User: The target is an archaeal E2F/DP family winged-helix DNA-binding domain-containing protein.

Target sequence: MPNLEEITRKTIKLLKTSGEALTAEEIASKLNVKKRRVYDVLAVLSATNLIQIRKRGRKQVARWVGLEETSKGLTVEGRGVRIKAEIIGKVVTYPNEVVIFFKGEKATVSPLS

Starting minibinder: MTKKELEKIMKDLEKKVKKAKNYEEYEEILIELITLRADMSKEQYKKLLKAVFKAFKKDKHFDKLILKKIKKAFERLVSQ

Predicted structure:
């Protein structure tokens, strides 16, 4: 009886407030909905990178990560970083952030000593 | 849903993308997209996604790889 929007928003709220990763069964029990519906919601949230799925024993658990955590890169100690790529494209600088776009498949990041 | 209602939703979401300044605001837009799938036909949803992701492509704050993954996820939603 709850529609997809209601289940989705309740799942997100539960994961954000839980403080720990939860199984689909735990989520279904707490929201009083069928486990199948929870799996559908988790699949979409995982595919959109809003949650992280990992194993806890034989079961899969879900944890809220959000876009902020998904966008986090490496933590580098020191005065700077060296970035190597085939071609560095656009670089956009903000007061507390630099966004660097690469052509090609990968870049490496290393600290400057 | 009606054509007029769809156009209003599209404009509202495009405006939200343009105004978004942090990841929490982007997350709310994505959650709204997820929940709207049930409210319209497959064809209407394709049109909505096209408009919203066009707006996301213009936004300089989104990581390109993350946006690509998210777009693929929503394309799968259309296929269902």
């Amino acid at each position: 009886m709850p529609n997809l929007e209601e289940i989705t928003r309740k799942t997100i709220k539960l994961l954000k407030t839980s403080g720990e990763a939860l199984t689909a069964e735990e989520i279904a029990s707490k929201l009083n909905v069928k486990k199948r519906r929870v799996y559908d919601v988790l699949a979409v949230l995982s595919a959109t990178n809003l949650i992280q799925i990992r194993k806890r024993g034989r079961k899969q658990v879900a944890r809220w990560v959000g876009l902020e955590e998904t966008s986090k890169g490496l933590t580098v100690e020191g005065r700077g970083v060296r970035i190597k790529a085939e071609i560095i494209g656009k670089v956009v600088t903000y007061p507390n952030e630099v966004v660097i776009f690469f052509k090609g498949e990968k870049a490496t990041v290393s600290p400057l000593s | 849903m009606t054509k007029k209602e769809l156009e209003k939703i599209m404009k509202d979401l495009e405006k939200k993308v343009k105004k978004a300044k942090n990841y929490e605001e982007y997350e709310e837009i994505l959650i709204e997209l997820i929940t709207l799938r049930a409210d319209m036909s497959k064809e209407q949803y394709k049109k909505l996604l096209k408009a919203v992701f066009k707006a996301f492509k213009k936004d300089k704050h989104f990581d390109k790889l993350i946006l690509k993954k998210i777009k693929k996820a929503f394309e799968r939603l259309v296929s269902q």

All structures and binding effects here are computed predictions, which only experiments could confirm.

The first trial is Y23F+E28K+E32P+A73Y. On the target, Y23 contacts L67, E68 and S71, E28 forms a salt bridge with R9, E32 grazes R9, and A73 meets A47. Is this variant worse at binding than the starting design?

Reply: Yes, it is predicted to be worse, with no reliable pose. Proline may disrupt the binder's second helix, and K28 may repel the target's R9, but the effects cannot be separated. The starting design remains the baseline.

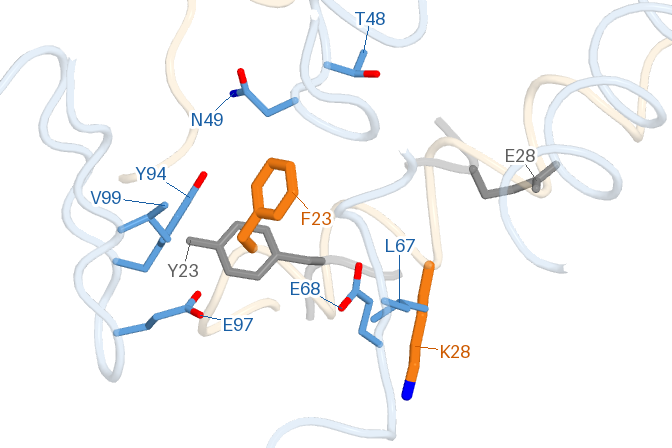
Y23F and E28K with target residues including L67 and E68; old side chains are gray, new ones orange and target residues blue. In every panel, a dashed line is a polar contact in that particular model; the text counts only contacts that most of the models share.

User: The binder's K68, in helix 4, has no consistent target contact. Good or bad for binding: K68Y?

Reply: Neither, in the prediction. Y68 reaches the target's V92, and the binder's E27 pairs with target K16, yet these contacts bring no clear benefit. The baseline stays.

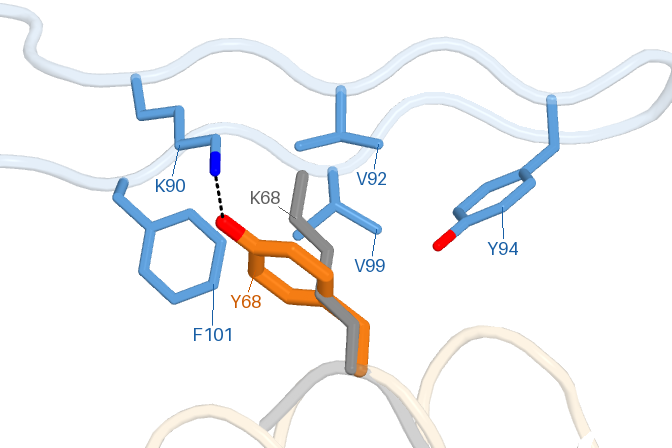
K68Y with the target's V92, Y94 and F101.

User: In helix 2, I31 lies against the target's R9 and I12, and T35 against its E5 and T8. Relative to the baseline, is I31F+T35I a tighter or a looser binder?

Reply: Much looser, by prediction, so it is dropped. No convincing complex emerges. A rigid phenyl ring may fit poorly in the space I31 fills, though this pair does not isolate either substitution.

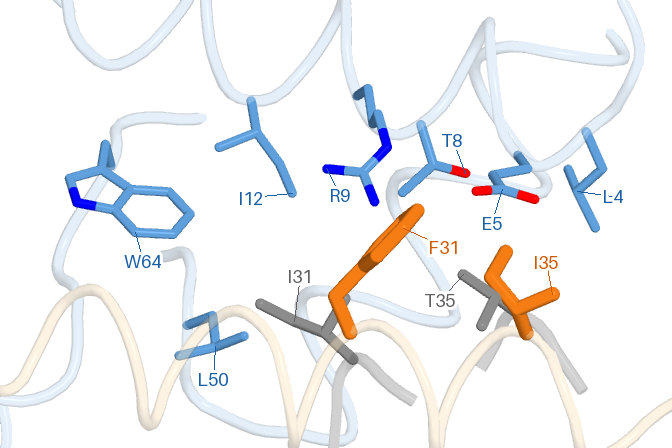
I31F and T35I with the target's E5, T8, R9 and I12.

User: Y26 brushes the target's L67, E28 pairs with its R9, I31 contacts its R9 and I12, and I34 covers its V44. Does Y26L+E28L+I31L+I34A leave binding intact?

Reply: No, predicted binding is badly impaired, and the pose is uncertain. Removing a salt-bridge partner while reshaping several nonpolar contacts may be too much for helix 2. The baseline is unchanged.

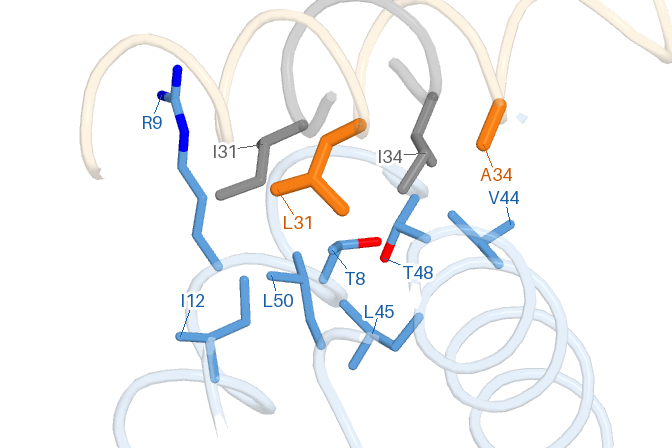
I31L and I34A with the target's R9, I12 and V44.

User: I34 sits on the target's V44, while A38, K68 and K72 make no lasting contact. Can you tell me whether I34A+A38F+K68Y+K72R improves or worsens binding?

Reply: It improves predicted binding and becomes the baseline. F38 settles against the target's L4, D40, V41 and V44, while A34 only skims V44, L45 and T48. Y68 and R72 have no stable contacts. Elsewhere, the binder's L30, I31 and R37 gain contacts with target T48, L50 and V44, respectively.

Plausibly the ring covers a largely nonpolar patch while the smaller alanine lets the helix sit closer. K68Y alone looks neutral, but the other contributions are unresolved.

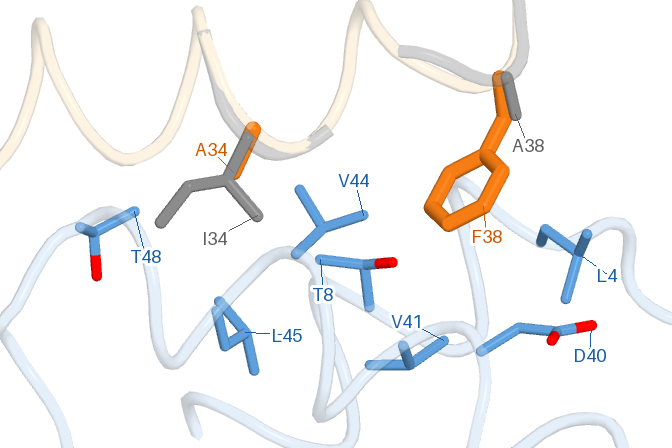
A38F and I34A with the target's L4, D40, V41 and V44.

User: E27 contacts the target's L50, G66 and L67 and hydrogen-bonds to the L67 backbone. L30 touches target T48 and L67, A73 touches A47, and L65 has no regular partner. Explain whether E27W+L30F+L65M+A73F gains or loses affinity.

Reply: It loses a great deal of predicted affinity and is set aside. With no trustworthy pose, the cause is a guess: tryptophan cannot accept a hydrogen bond as glutamate does, and the added rings may crowd the interface.

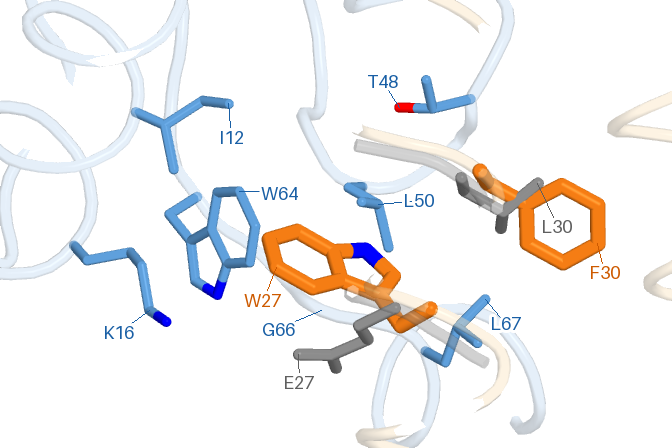
E27W and L30F with the target's T48, L50, G66 and L67.

User: The binder's Y26 only grazes the target's L67. Is Y26I worse at binding than the baseline?

Reply: No, it is predicted to be about equivalent. I26 contacts L67 more fully, and the pose shifts. The binder's K69 gains hydrogen bonds to target T70, while L30 leaves target T48 and F62 leaves L67. The gains and losses may cancel, and Y26 stays.

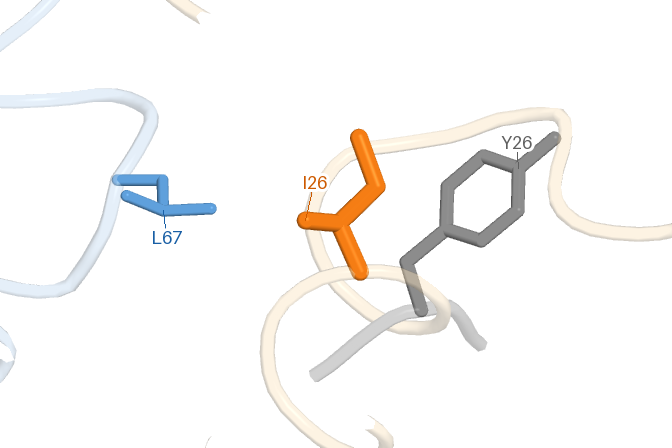
Y26I with the target's L67.

User: Y68 has no steady partner, and K69 rests on the target's N49. Good or bad for binding: Y68K+K69T?

Reply: Bad, by a wide predicted margin, so neither is kept. K68 just reaches the target's E97, and T69 only brushes N49 and E97. Despite some new contacts, including a salt bridge from R72 to target E97, the binder's E27 and I31 lose target L50, and L30 loses T48. Since lysine and tyrosine at 68 look equivalent in the starting design, shortening K69 is the likelier cause.

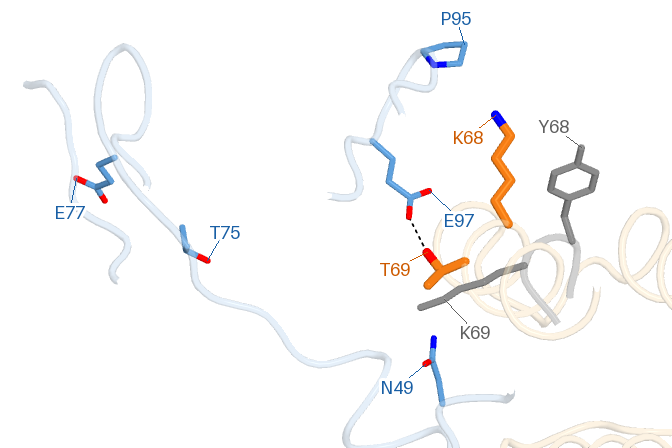
K69T and Y68K with the target's N49 and E97.

User: R76, in helix 4, makes no consistent contact with the target. Is R76N a tighter or a looser binder than the baseline?

Reply: Tighter, according to the prediction, and it becomes the baseline. N76 makes no consistent contact either, so the contacts do not explain the gain.

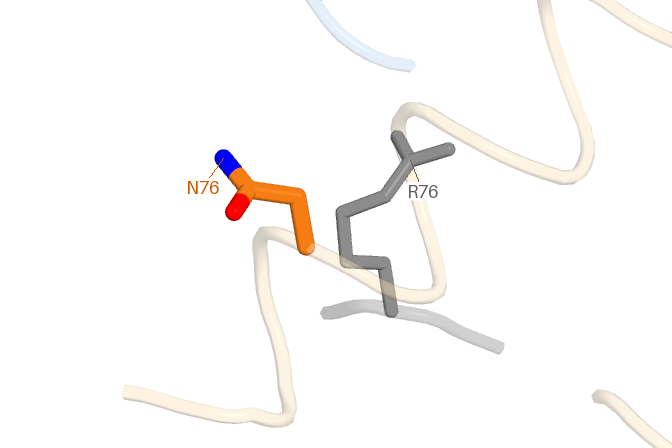
R76N, with no target residue close enough to be drawn.

User: In this baseline, K69 lightly touches the target's N49. Does K69L leave binding intact?

Reply: No, it impairs predicted binding, and K69 stays. L69 contacts the target's F101 instead. Together with the K69T variant, this suggests that a long, flexible, charged side chain suits this spot near polar N49 better than a shorter, neutral one.

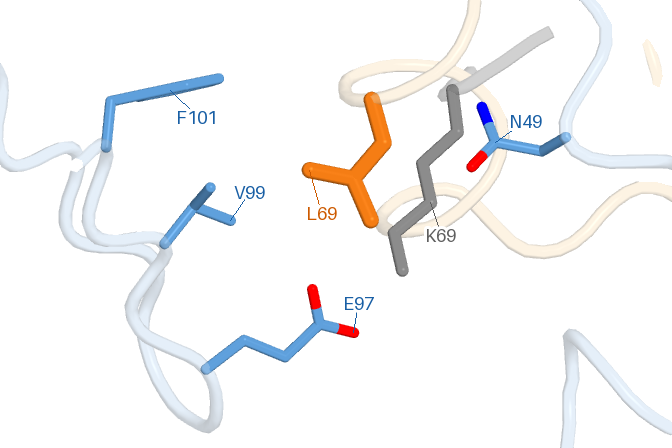
K69L with the target's N49, E97 and F101.

User: The binder's R37 lies against the target's V44. Can you tell me whether R37E improves or worsens binding?

Reply: It sharply worsens predicted binding and is discarded. E37 holds no target contact, and the pose moves. The binder's E28 regains its salt bridge with target R9, among other gains, but Y23 loses target S71 and L30 loses T48. Arginine's long hydrocarbon stem probably covers V44 better than glutamate can, and a negative charge may be unwelcome near the target's D40.

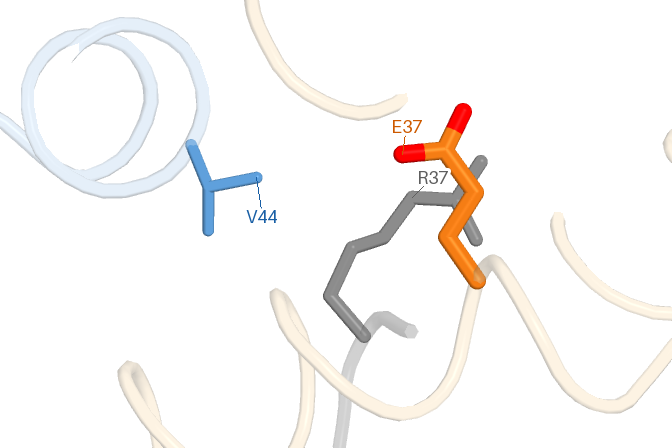
R37E with the target's V44.

User: The binder's D39 sits close to the target's E5, and both are negatively charged. Explain whether D39S gains or loses affinity.

Reply: It gains predicted affinity and is the new baseline. S39 hydrogen-bonds to E5, although the binder's Y23 loses its contact with target E68 and its hydrogen bond to S71. The likely benefit is that a neutral, polar side chain relieves the repulsion.

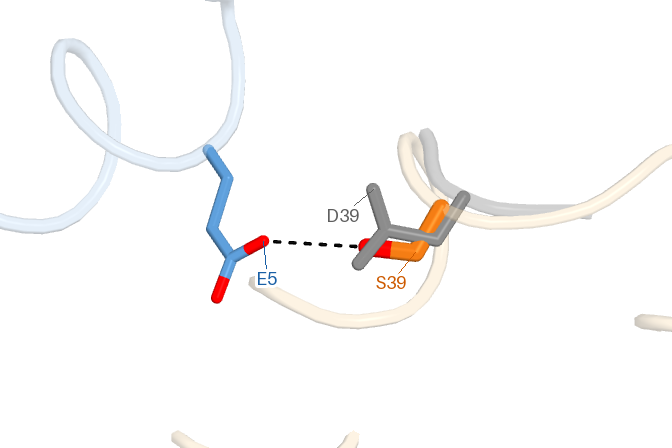
D39S with the target's E5.

User: Y23 now contacts the target's L67 and S71, and T35 its T8 and R9. Is Y23H+T35W worse at binding than the baseline?

Reply: Yes, far worse in the prediction, so the baseline holds. H23 contacts the target's L67 and E68, hydrogen-bonding to the E68 backbone, while W35 contacts L4 and hydrogen-bonds to T8. But the binder shifts: R37 loses target V44, F38 loses D40 and I31 loses W64. The bulky tryptophan may displace helix 2, though H23 could also contribute.

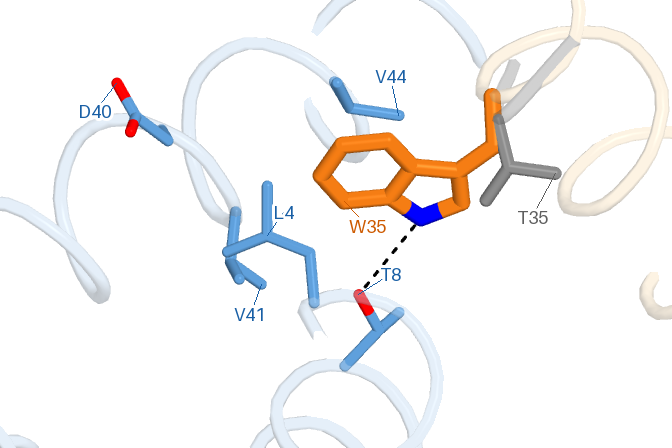
T35W with the target's L4, T8 and D40.

User: Y26 skims the target's L67. E27 contacts its L50, G66 and L67, with a hydrogen bond to the L67 backbone. T35 meets its T8 and R9, and I66 its T70 and S71. Good or bad for binding: Y26F+E27L+T35L+I66L?

Reply: Very bad, as predicted, with no dependable pose, and nothing carries forward. Like tryptophan, leucine at 27 cannot accept that hydrogen bond. This is a plausible shared cause, but neither replacement is tested alone.

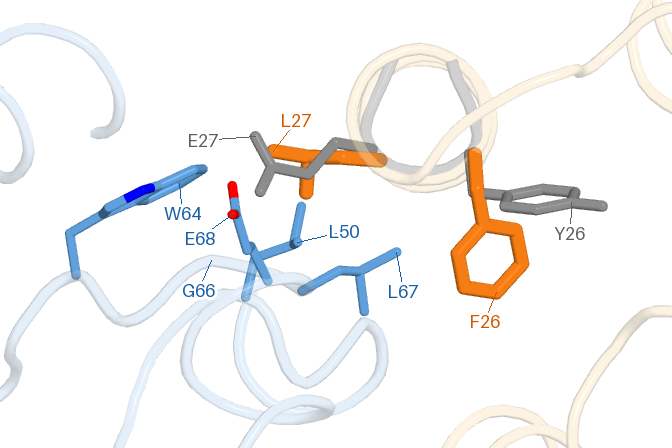
E27L and Y26F with the target's L50, G66 and L67.

User: S39 hydrogen-bonds to the target's E5. Is S39N a tighter or a looser binder than the baseline?

Reply: Neither; predicted affinity roughly matches, and S39 stays. N39 also hydrogen-bonds to E5, which fits the idea that being uncharged here matters more than the exact shape.

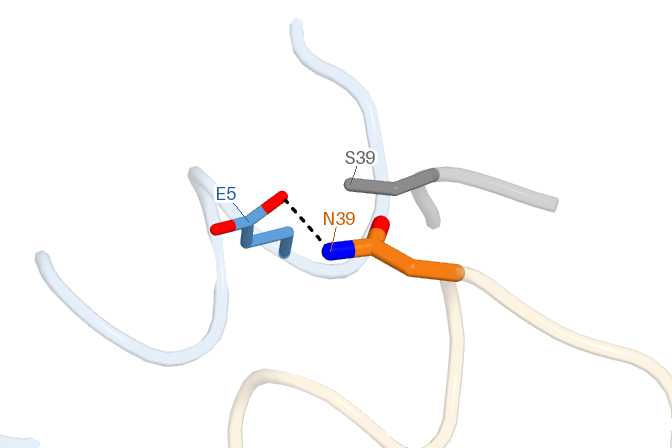
S39N with the target's E5.

User: T35 contacts the target's T8 and R9, and A73 its A47. Does T35I+A73G leave binding intact?

Reply: Yes, and it improves predicted binding, giving a new baseline. I35 spans the target's E5, T8 and R9, while G73 hardly reaches A47. The binder's L77 now meets A47, Y23 regains target E68 and E28 pairs with R9. Losses include the S39 hydrogen bond to target E5 and the F38 contact with V41.

Isoleucine keeps threonine's branching with more nonpolar surface, and glycine may let helix 4 approach more closely, but neither can take sole credit. The result also casts suspicion on I31F in the earlier I31F+T35I trial.

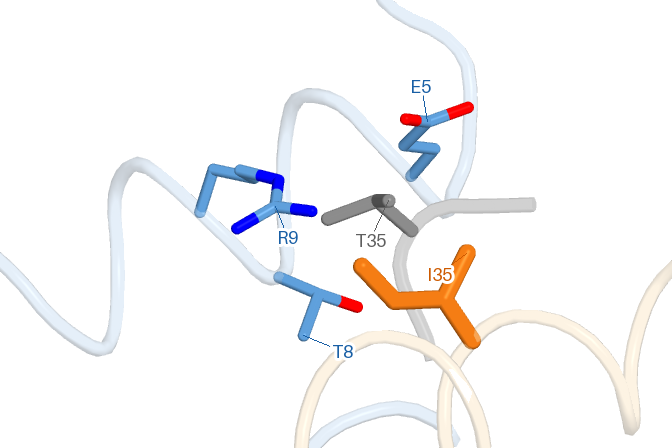
T35I with the target's E5, T8 and R9.

User: The binder's A34 rests on the target's V44. Can you tell me whether A34Q improves or worsens binding?

Reply: It greatly worsens predicted binding, so A34 stays. Q34 contacts the target's V44, L45 and T48 and hydrogen-bonds to the V44 backbone. However, the binder's E28 loses its salt bridge with target R9, L30 loses T48 and I31 loses L50. A long polar side chain in this mostly nonpolar space probably disturbs its neighbors.

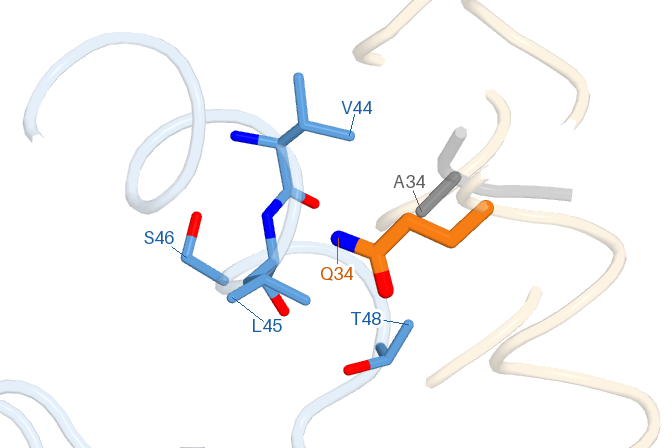
A34Q with the target's V44, L45 and T48.

User: Y68 now touches the target's Y94, and L77 its V44 and A47. Explain whether Y68Q+L77M gains or loses affinity.

Reply: Neither; predicted affinity is about conserved, and the baseline stays. Q68 has no lasting contact, while M77 keeps V44 and A47. This suggests that the Y94 contact is dispensable and that methionine can stand in for leucine.

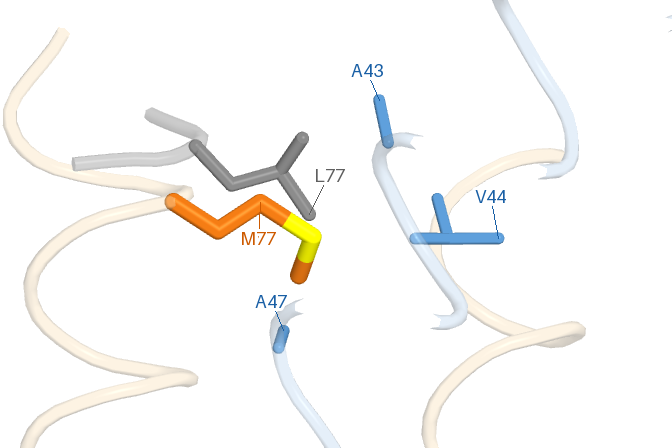
L77M with the target's A43, V44 and A47.

User: Which design is best overall, and what does this target want from a binder?

Reply: The best carries I34A+T35I+A38F+D39S+K68Y+K72R+A73G+R76N. It is predicted to bind far better than the starting design, with a confidently modelled interface.

Final sequence: MTKKELEKIMKDLEKKVKKAKNYEEYEEILIELAILRFSMSKEQYKKLLKAVFKAFKKDKHFDKLILYKIKRGFENLVSQ

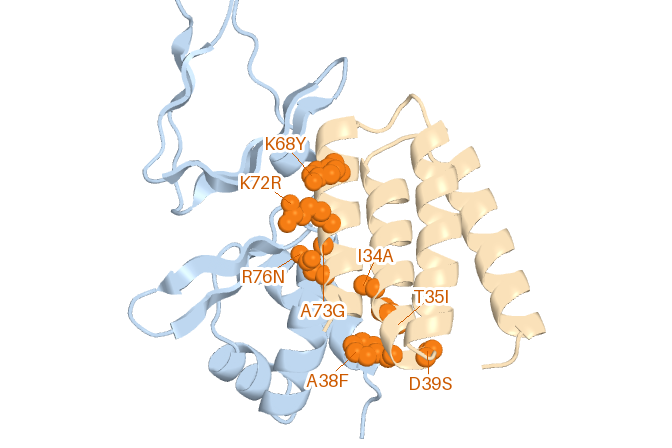
The whole final complex, with the target pale blue, the binder pale orange and side chains that differ from the start as orange spheres.

The predictions favor a largely nonpolar face on binder helix 2: L30 against target T48 and L67, I31 against I12 and L50, a small A34 over V44, I35 beside T8, and an aromatic F38 across L4, D40 and V44. They also favor R37 over target V44 and a neutral serine or asparagine at 39 near E5. E27 bonding to the target's L67 backbone, E28 pairing with R9, and Y23 and F62 against L67 all persist, though none is tested alone.

On helix 4, they favor K69 beside target N49 and asparagine over arginine at 76. I66 meets target T70 and S71, F74 covers A47 and T48, and leucine or methionine at 77 suits V44 and A47. Position 68 appears tolerant.

They disfavor acidic residues at binder positions 37 and 39, glutamine at 34 and leucine at 69. Less certainly, they disfavor large rings at 27, 30, 31, 35 and 73, and proline within helix 2. A new hydrogen bond does not seem to pay when it unsettles the surrounding contacts.